Biochemist: The target is the DUF1883 domain-containing protein of Enterobacter bugandensis: MDNVVAEKLFLKENDGVRVNSNDRCAIFLLNDFELNSFISALKRGMLTPVYQSTPVEVFSPSSEIWNVVICFQGAARKIRFNMERIESLD

The starting nanobody, numbered sequentially, is: QVQLQESGGGLVQPGGSLRLSCAASGSIFPIFTMGWYRQVPGKERELVATILFDGGTNFADSARGRFTISRGNAKNTVYLQMNNLKPEDTAVYYCWSRVLGPGQTQTWGQGTQVTVSS

Predicted complex (target, then binder):
């Protein structure tokens, strides 16, 4: 799957990730259990992410290692992106 | 727009059972994951159980074998059956959902207190 990238990242509760890109994307924080089902659904065409213009942000519900999954629409000829950590300050 | 309403918390003796319910409303997109987290004062929120749109389930080690999770047929409702409850299960339990829509939103309930005490 050329339009999907995944990276494991530890995120504290309420910390987040921001993605900037030249392509529209969707971001998911998925544990390993969710990741397998998610990838399977994508491969089978049972699931189509709803893409948004960047910046796109997601916030962690708990302190754990997450799979940060970025799904790109694929409209750009060459996808360029960066991923920034967001620290939550109460 | 998604709103989560929990119910079913309360006070129970060790060894007892409770069933938590959570109903989601306001979503026009499929809810990919529903589940439960819990939080003890002074500690971070931790996963208890999740259930996927296809029925697959996952449990924290502390819950495995004692808790079951199920999802209402065609409904945006999740249930957590908690059996053989222990004092260390005392916490505020939060319903949680992830929607595969614009913004990739996740939503929290307001929490329901579960207290396991003699």
């Amino acid at each position: 799957m050329d339009n999907v990238v995944a990276e494991k990242l530890f995120l504290k509760e309420n910390d987040g990730v921001r993605v900037n890109s030249n392509d529209r994307c969707a971001i998911f924080l998925l544990n390993d259990f969710e990741l397998n089902s998610f990838i399977s659904a994508l491969k089978r065409g049972m699931l189509t992410p709803v893409y948004q213009s960047t910046p796109v942000e997601v916030f962690s519900p708990s302190s754990e290692i997450w799979n940060v999954v970025i799904c790109f629409q694929g409209a750009a000829r060459k996808i360029r992106f960066n991923m920034e950590r967001i620290e939550s300050l109460d | 727009q998604v709103q989560l309403q929990e119910s079913g918390g309360g006070l129970v003796q060790p060894g007892g059972s409770l069933r938590l319910s959570c109903a989601a409303s306001g979503s026009i997109f499929p809810i990919f994951t529903m589940g439960w987290y819990r939080q003890v004062p002074g500690k971070e929120r931790e996963l208890v159980a999740t259930i996927l749109f296809d029925g697959g389930t996952n449990f924290a080690d502390s819950a495995r074998g004692r808790f079951t999770i199920s999802r209402g047929n065609a409904k945006n409702t999740v249930y957590l059956q908690m059996n053989n409850l222990k004092p260390e299960d005392t916490a505020v339990y939060y319903c949680w959902s992830r929607v595969l829509g614009p913004g990739q939103t996740q939503t929290w309930g307001q929490g329901t207190q579960v207290t396991v005490s003699s």

Structural biologist: All structures and binding outcomes here are computed, not measured.

Biochemist: Take binder substitutions Thr33→Tyr, Leu52→Tyr and Leu100→Tyr. Thr33 hydrogen-bonds to target Glu34, Leu52 meets target Phe33 and Glu34, and Leu100 meets target Phe28, Phe38 and Leu47. Does this variant at least match the start?

Structural biologist: No, it is predicted to fall short, with no reliable pose. Three bulky rings may crowd the interface.

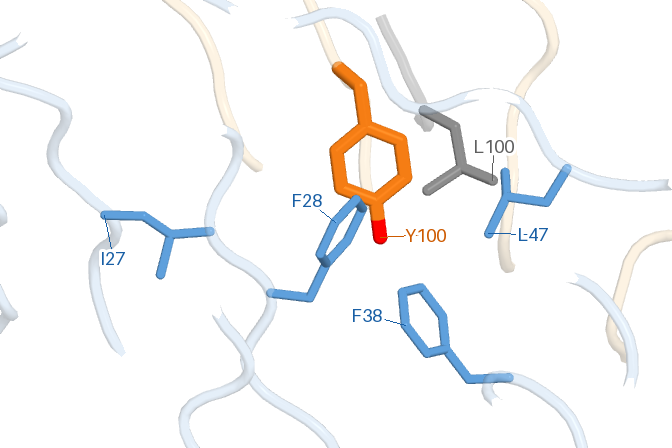
Leu100→Tyr near target Phe28, Phe38 and Leu47, with the old side chain gray, the new orange and target residues blue. Each close-up shows one of several predicted models, with close polar atoms joined by dashes; some don't hold up in repeat predictions, and the text doesn't count them.

Biochemist: Suppose we swap in Phe53→Tyr, Leu100→Val, Pro102→Leu and Gln104→Tyr. Besides Leu100's contacts, the old residues graze target Ser37 and touch Val50 and Phe28, respectively. Does the hold change?

Structural biologist: Yes, the modelled hold weakens, and placement is uncertain. Valine may underfill Leu100's hydrophobic patch.

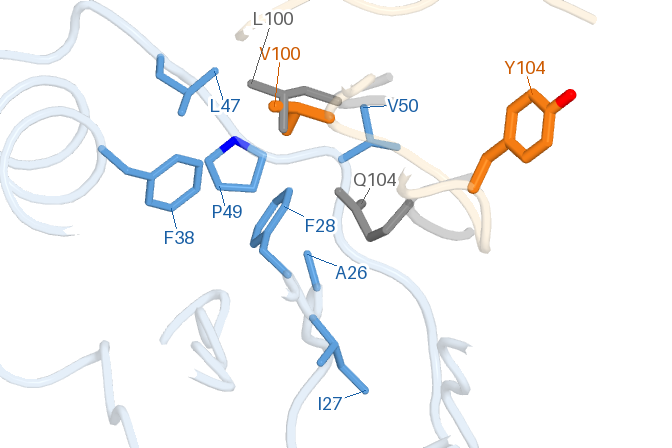
Leu100→Val and Gln104→Tyr near target Phe28, Phe38 and Leu47.

Biochemist: Would Phe32→Leu, Leu52→Thr and Gln106→Asp cost grip? Phe32 touches target Phe38, Leu52 target Phe33 and Glu34, and Gln106 target Pro61 and the Phe59 backbone.

Structural biologist: No, the predicted grip tightens greatly, making this the parent sequence. Leu32 meets target Leu30, Glu34 and Phe38, while Asp106 loses the backbone bond. Thr52 hydrogen-bonds to target Ser37, so a small hydroxyl may suit that helix, though credit is shared.

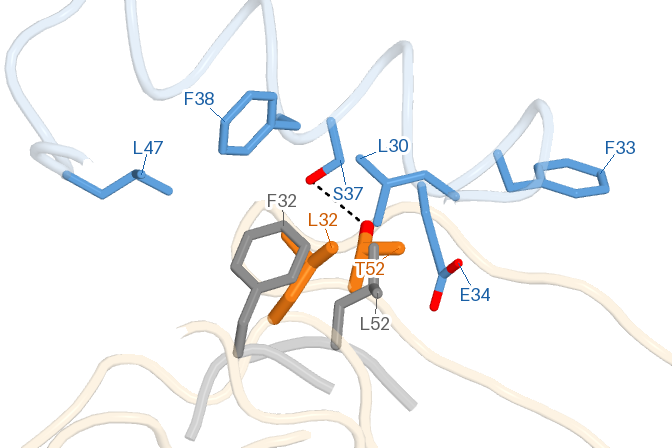
Phe32→Leu and Leu52→Thr near target Glu34, Ser37 and Phe38.

Biochemist: Pro30 brushes target Leu47, while Arg98 salt-bridges target Glu34 and rests on Trp66. Do Pro30→Leu and Arg98→Gln help or hurt?

Structural biologist: They hurt predicted binding badly, leaving no dependable pose. Neutral glutamine cannot form the salt bridge, a plausible cause.

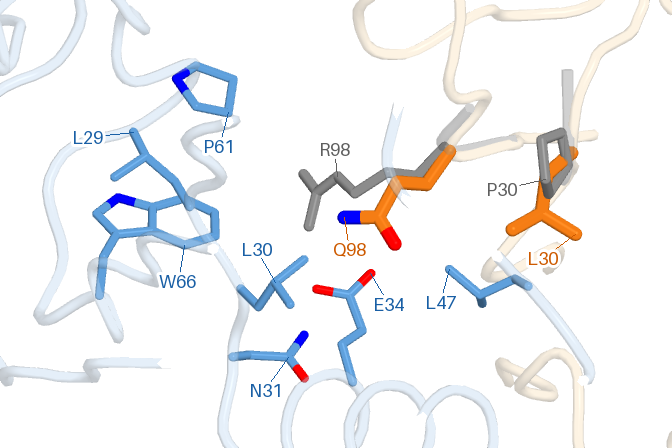
Arg98→Gln and Pro30→Leu, overlaid on the parent's pose, near target Glu34, Leu47 and Trp66.

Biochemist: Asp54 hydrogen-bonds to target Ser37. Is binding better after Asp54→Thr with Arg98→Asn, at the Glu34 contact?

Structural biologist: It is computed to be far worse, without a settled pose. Losing arginine's charge is again a suspect.

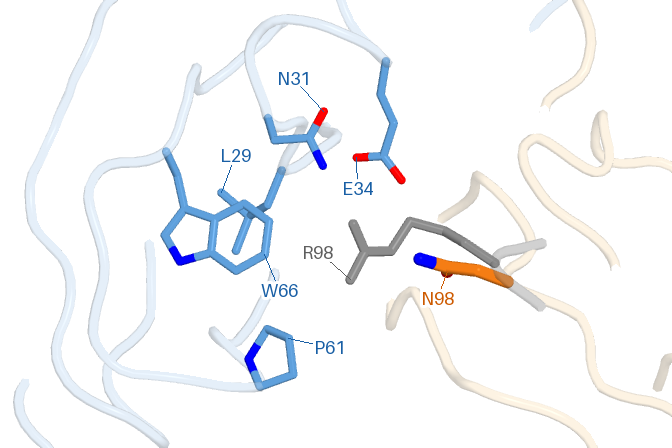
Arg98→Asn near target Glu34 and Trp66.

Biochemist: How do Leu32→Phe and Gly56→Asn rate for affinity? Leu32 meets target Leu30, Glu34 and Phe38; Gly56 has no steady partner.

Structural biologist: Positive, by prediction, so both carry forward. Phe32 spans target Glu34, Ser37, Phe38 and Leu47, and Asn56 hydrogen-bonds to Ser37. Broader packing, the added bond or both may help.

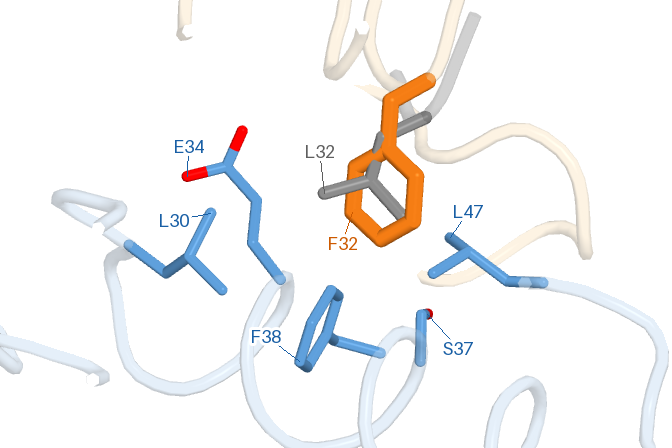
Leu32→Phe near target Glu34, Ser37, Phe38 and Leu47.

Biochemist: Pro102 touches target Val50, and Asp106 skims target Pro61. With Pro102→Ile and Asp106→Glu, is the variant at least as good as the parent sequence?

Structural biologist: Yes, it is predicted to surpass it, and replaces it. Ile102 keeps the hydrophobic contact, and Glu106 lies against Pro61, probably thanks to its longer reach.

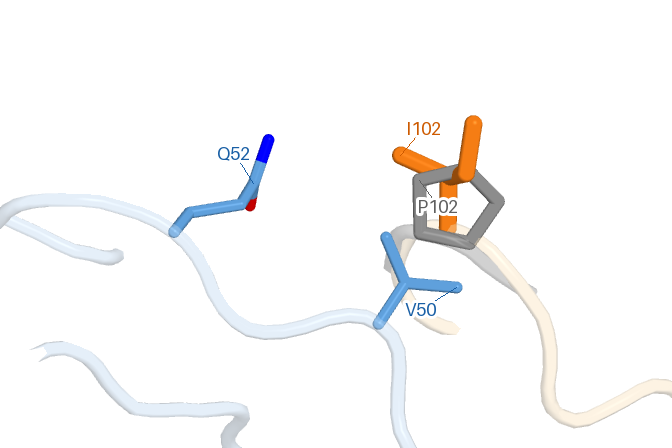
Pro102→Ile near target Val50 and Gln52.

Biochemist: Asp54 bonds to target Ser37, and Asn58 touches target Phe33. Do Asp54→Tyr and Asn58→Thr alter the hold?

Structural biologist: Yes, the modelled hold drops sharply, with no credible placement. Tyrosine may be too large beside the helix.

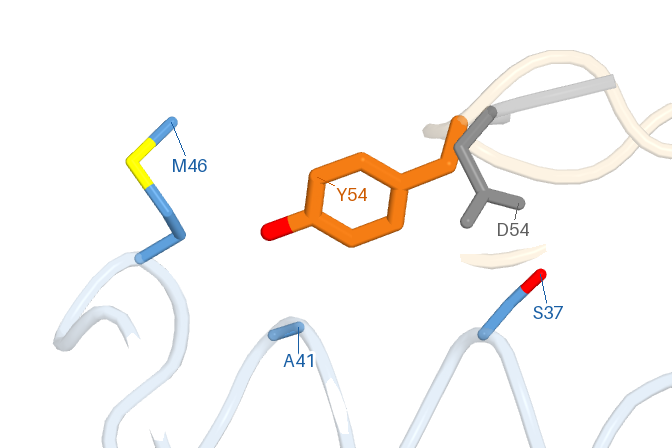
Asp54→Tyr near target Ser37, Ala41 and Met46.

Biochemist: Would Phe32→Gly, Phe53→Tyr and Gly103→Tyr loosen the grip? Phe32 covers target Phe38 and its neighbours, Phe53 touches target Ala41, and Gly103 grazes target Phe28.

Structural biologist: Yes, greatly, in the prediction, and the pose is unresolved. Glycine presumably leaves a hole where the ring sat.

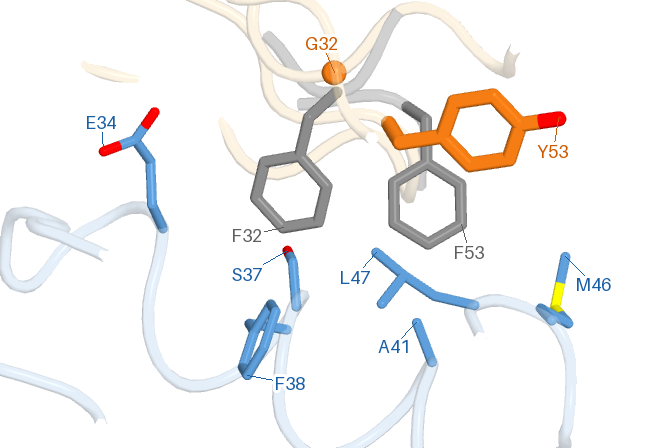
Phe53→Tyr and Phe32→Gly, overlaid on the parent's pose, near target Phe38, Ala41 and Leu47.

Biochemist: All three of Phe32, Asp54 and Asn56 contact target Ser37. Do Phe32→Leu, Asp54→Thr and Asn56→Asp help or hurt?

Structural biologist: They are expected to hurt a lot. Leu32 misses target Ser37 and Leu47, but Thr54 and Asp56 both still hydrogen-bond to Ser37, so contacts explain the drop only partly.

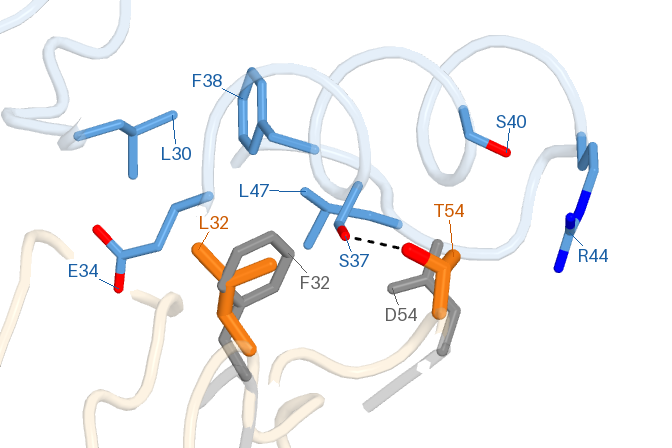
Phe32→Leu and Asp54→Thr near target Ser37, Phe38 and Leu47.

Biochemist: Is binding better after Phe29→Tyr, Phe53→Leu, Asn56→Ser and Gly103→Pro? The old residues meet target Val50, Ala41, Ser37 and, faintly, Phe28, respectively.

Structural biologist: Better, the prediction says, giving a new parent sequence. Tyr29 keeps target Val50, Leu53 reaches Leu47, Ser56 shifts to Phe33, and Pro103 has no steady contact. Binder Asp54 gains a hydrogen bond to target Ser40, perhaps because smaller neighbours let CDR2 settle.

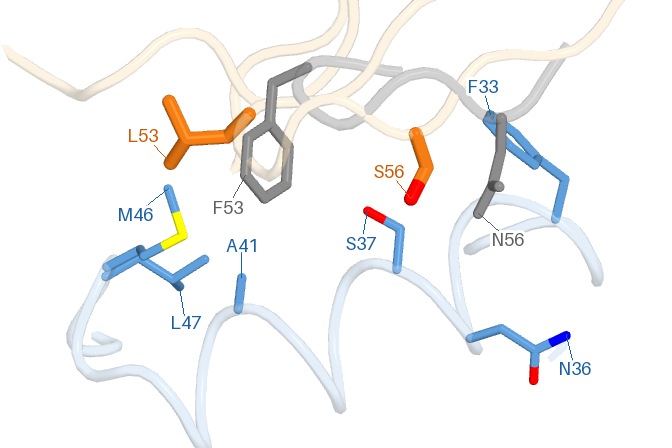
Phe53→Leu and Asn56→Ser near target Phe33, Ser37 and Leu47.

Biochemist: How would you rate Leu53→Phe, Asp54→Gln and Leu100→Ile? Leu53 touches target Leu47, Asp54 bonds to target Ser37 and Ser40, and Leu100 meets target Phe28, Leu30 and Phe38.

Structural biologist: Strongly negative for predicted affinity. Phe53 moves to target Ala41 and Met46, Gln54 keeps only the Ser40 bond, and Ile100 loses Leu30. Side-chain length and branching seem to matter here.

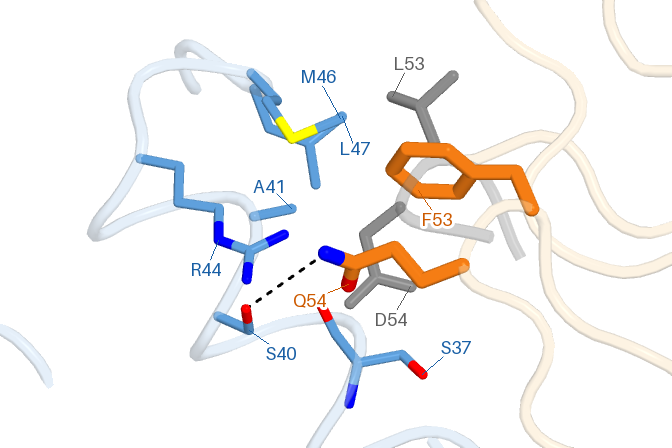
Asp54→Gln and Leu53→Phe near target Ser37, Ser40 and Met46.

Biochemist: Phe32 lies on target Glu34, Ser37, Phe38 and Leu47; Ser56 and Asn58 touch target Phe33. Does a variant with Phe32→Met, Ser56→Val and Asn58→Val measure up?

Structural biologist: Yes, its predicted binding about matches the parent sequence, which stays. Met32 keeps all but Leu47, and both valines meet Phe33, suggesting that nonpolar packing can suffice.

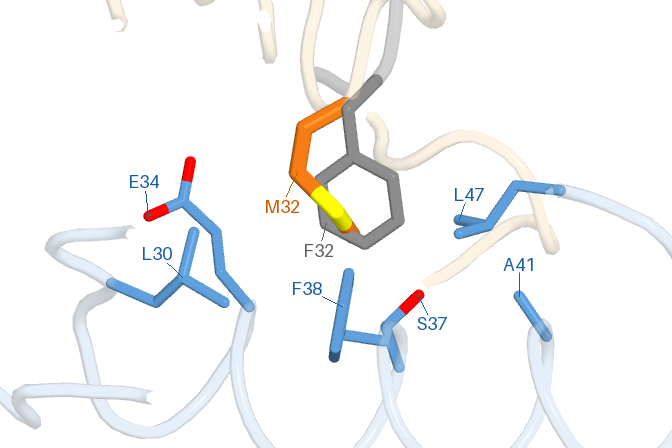
Phe32→Met near target Glu34, Ser37, Phe38 and Leu47.

Biochemist: If we swap in Phe32→Tyr and Arg98→Phe, at the contacts with target Phe38 and Glu34, does the hold differ?

Structural biologist: Yes, the computed hold is far weaker. Tyr32 bonds to the target backbone at Glu34 and Phe38, and Phe98 meets Leu30 and Glu34, but the pose shifts. Glu34 loses its salt bridge and its bond to binder Thr33, which probably outweighs the gains.

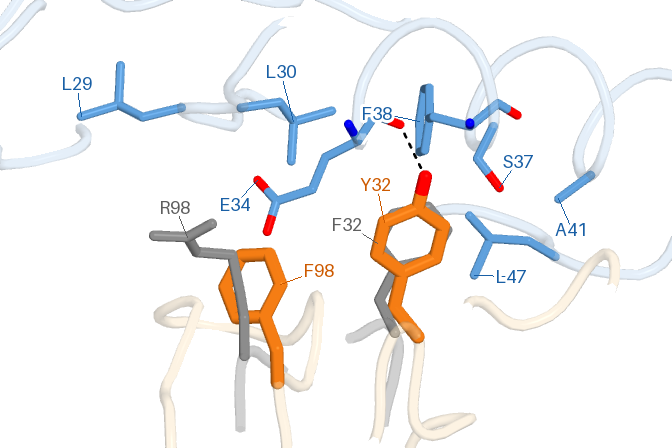
Phe32→Tyr and Arg98→Phe near target Leu30, Glu34 and Phe38.

Biochemist: Gly101 only brushes target Phe28, while Phe32 rests on target Phe38 and Leu47. Would Phe32→Asp with Gly101→Trp lose grip?

Structural biologist: Yes, much of its predicted grip, and no trustworthy pose emerges. Aspartate likely suits neither the hydrophobic patch nor nearby target Glu34.

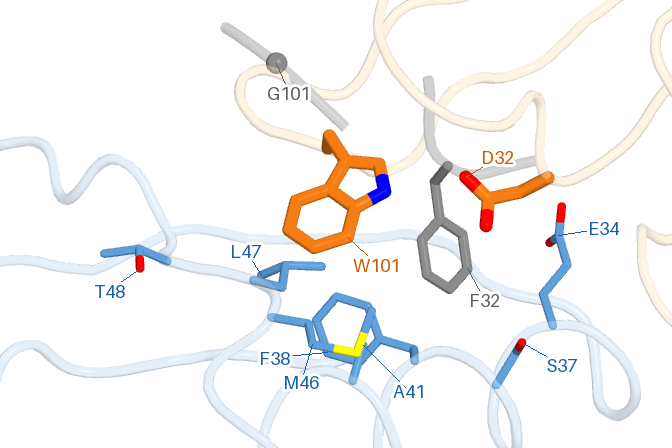
Phe32→Asp and Gly101→Trp near target Glu34, Phe38 and Leu47.

Biochemist: Do Asp54→Glu, Trp96→Phe and Gln104→Arg help or hurt? Asp54 bonds to target Ser37 and Ser40, Trp96 grazes target Glu34, and Gln104 bonds to target Leu29's backbone.

Structural biologist: They hurt greatly in the prediction. Phe96 has no steady contact, though Glu54 and Arg104 keep their bonds and add salt bridges to target Arg44 and Glu34. Binder Thr33 loses its Glu34 bond and Arg98 its packing, so the second arginine may disrupt that cluster.

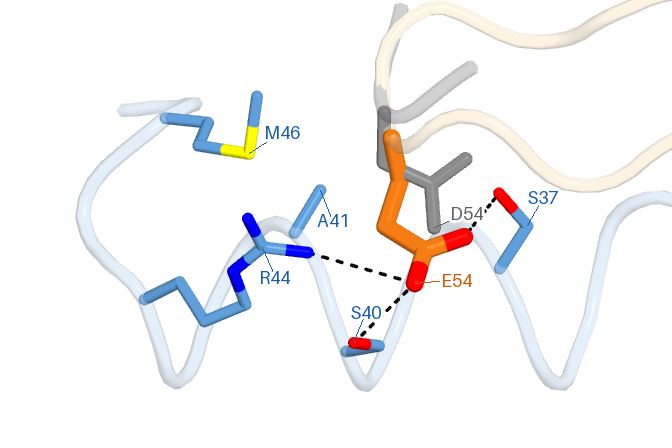
Asp54→Glu near target Ser37, Ser40 and Arg44.

Biochemist: Thr50 skims target Phe33, and Gln104 holds target Leu29's backbone and touches Val58. Is binding better after Thr50→Val and Gln104→Leu?

Structural biologist: No, predicted binding is far worse. Binder Val50 meets target Phe33 and Leu104 meets Pro61, but leucine's side chain cannot hydrogen-bond. Binder Ile102 also loses target Val50 and Gln52, suggesting that Gln104 anchors CDR3.

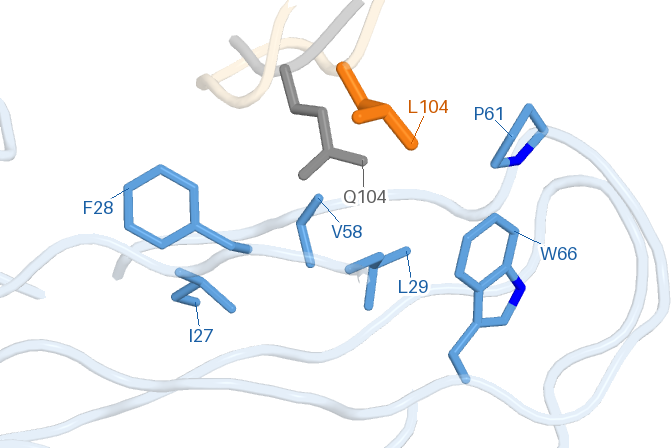
Gln104→Leu near target Leu29, Val58 and Pro61.

Biochemist: Which design is best overall?

Structural biologist: This one, predicted to bind far better than the start, with a confidently modelled interface: QVQLQESGGGLVQPGGSLRLSCAASGSIYPIFTMGWYRQVPGKERELVATITLDGSTNFADSARGRFTISRGNAKNTVYLQMNNLKPEDTAVYYCWSRVLGIPQTETWGQGTQVTVSS

It carries Phe29→Tyr, Leu52→Thr, Phe53→Leu, Asn or Ser having in turn replaced glycine to give Gly56→Ser, and Pro102→Ile, Gly103→Pro and Gln106→Glu.

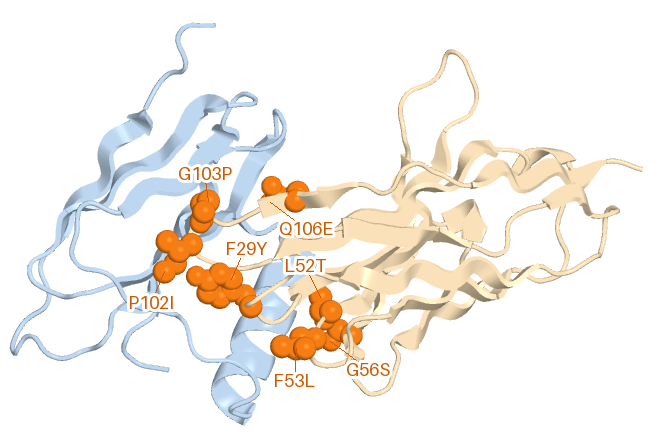
The final complex, target pale blue and binder pale orange, with side chains that differ from the start as orange spheres.

Biochemist: What does this target want from a binder?

Structural biologist: The predictions favor Arg98 and Thr33 engaging target Glu34, short polar Thr52 and Asp54 bonding to the helix at target Ser37 and Ser40, and Gln104 holding target Leu29's backbone. Binder Phe32, perhaps methionine, and Leu100 cover the hydrophobic patch around target Phe38, with Leu53 on target Leu47 and Ile102 on target Val50.

Substitutions always came in groups, so individual effects are inferred. Still, the predictions argue against replacing Arg98, Asp54, Leu100 or Gln104, putting glycine or aspartate at binder position 32, or adding bulky rings and extra salt bridges at the expense of existing contacts.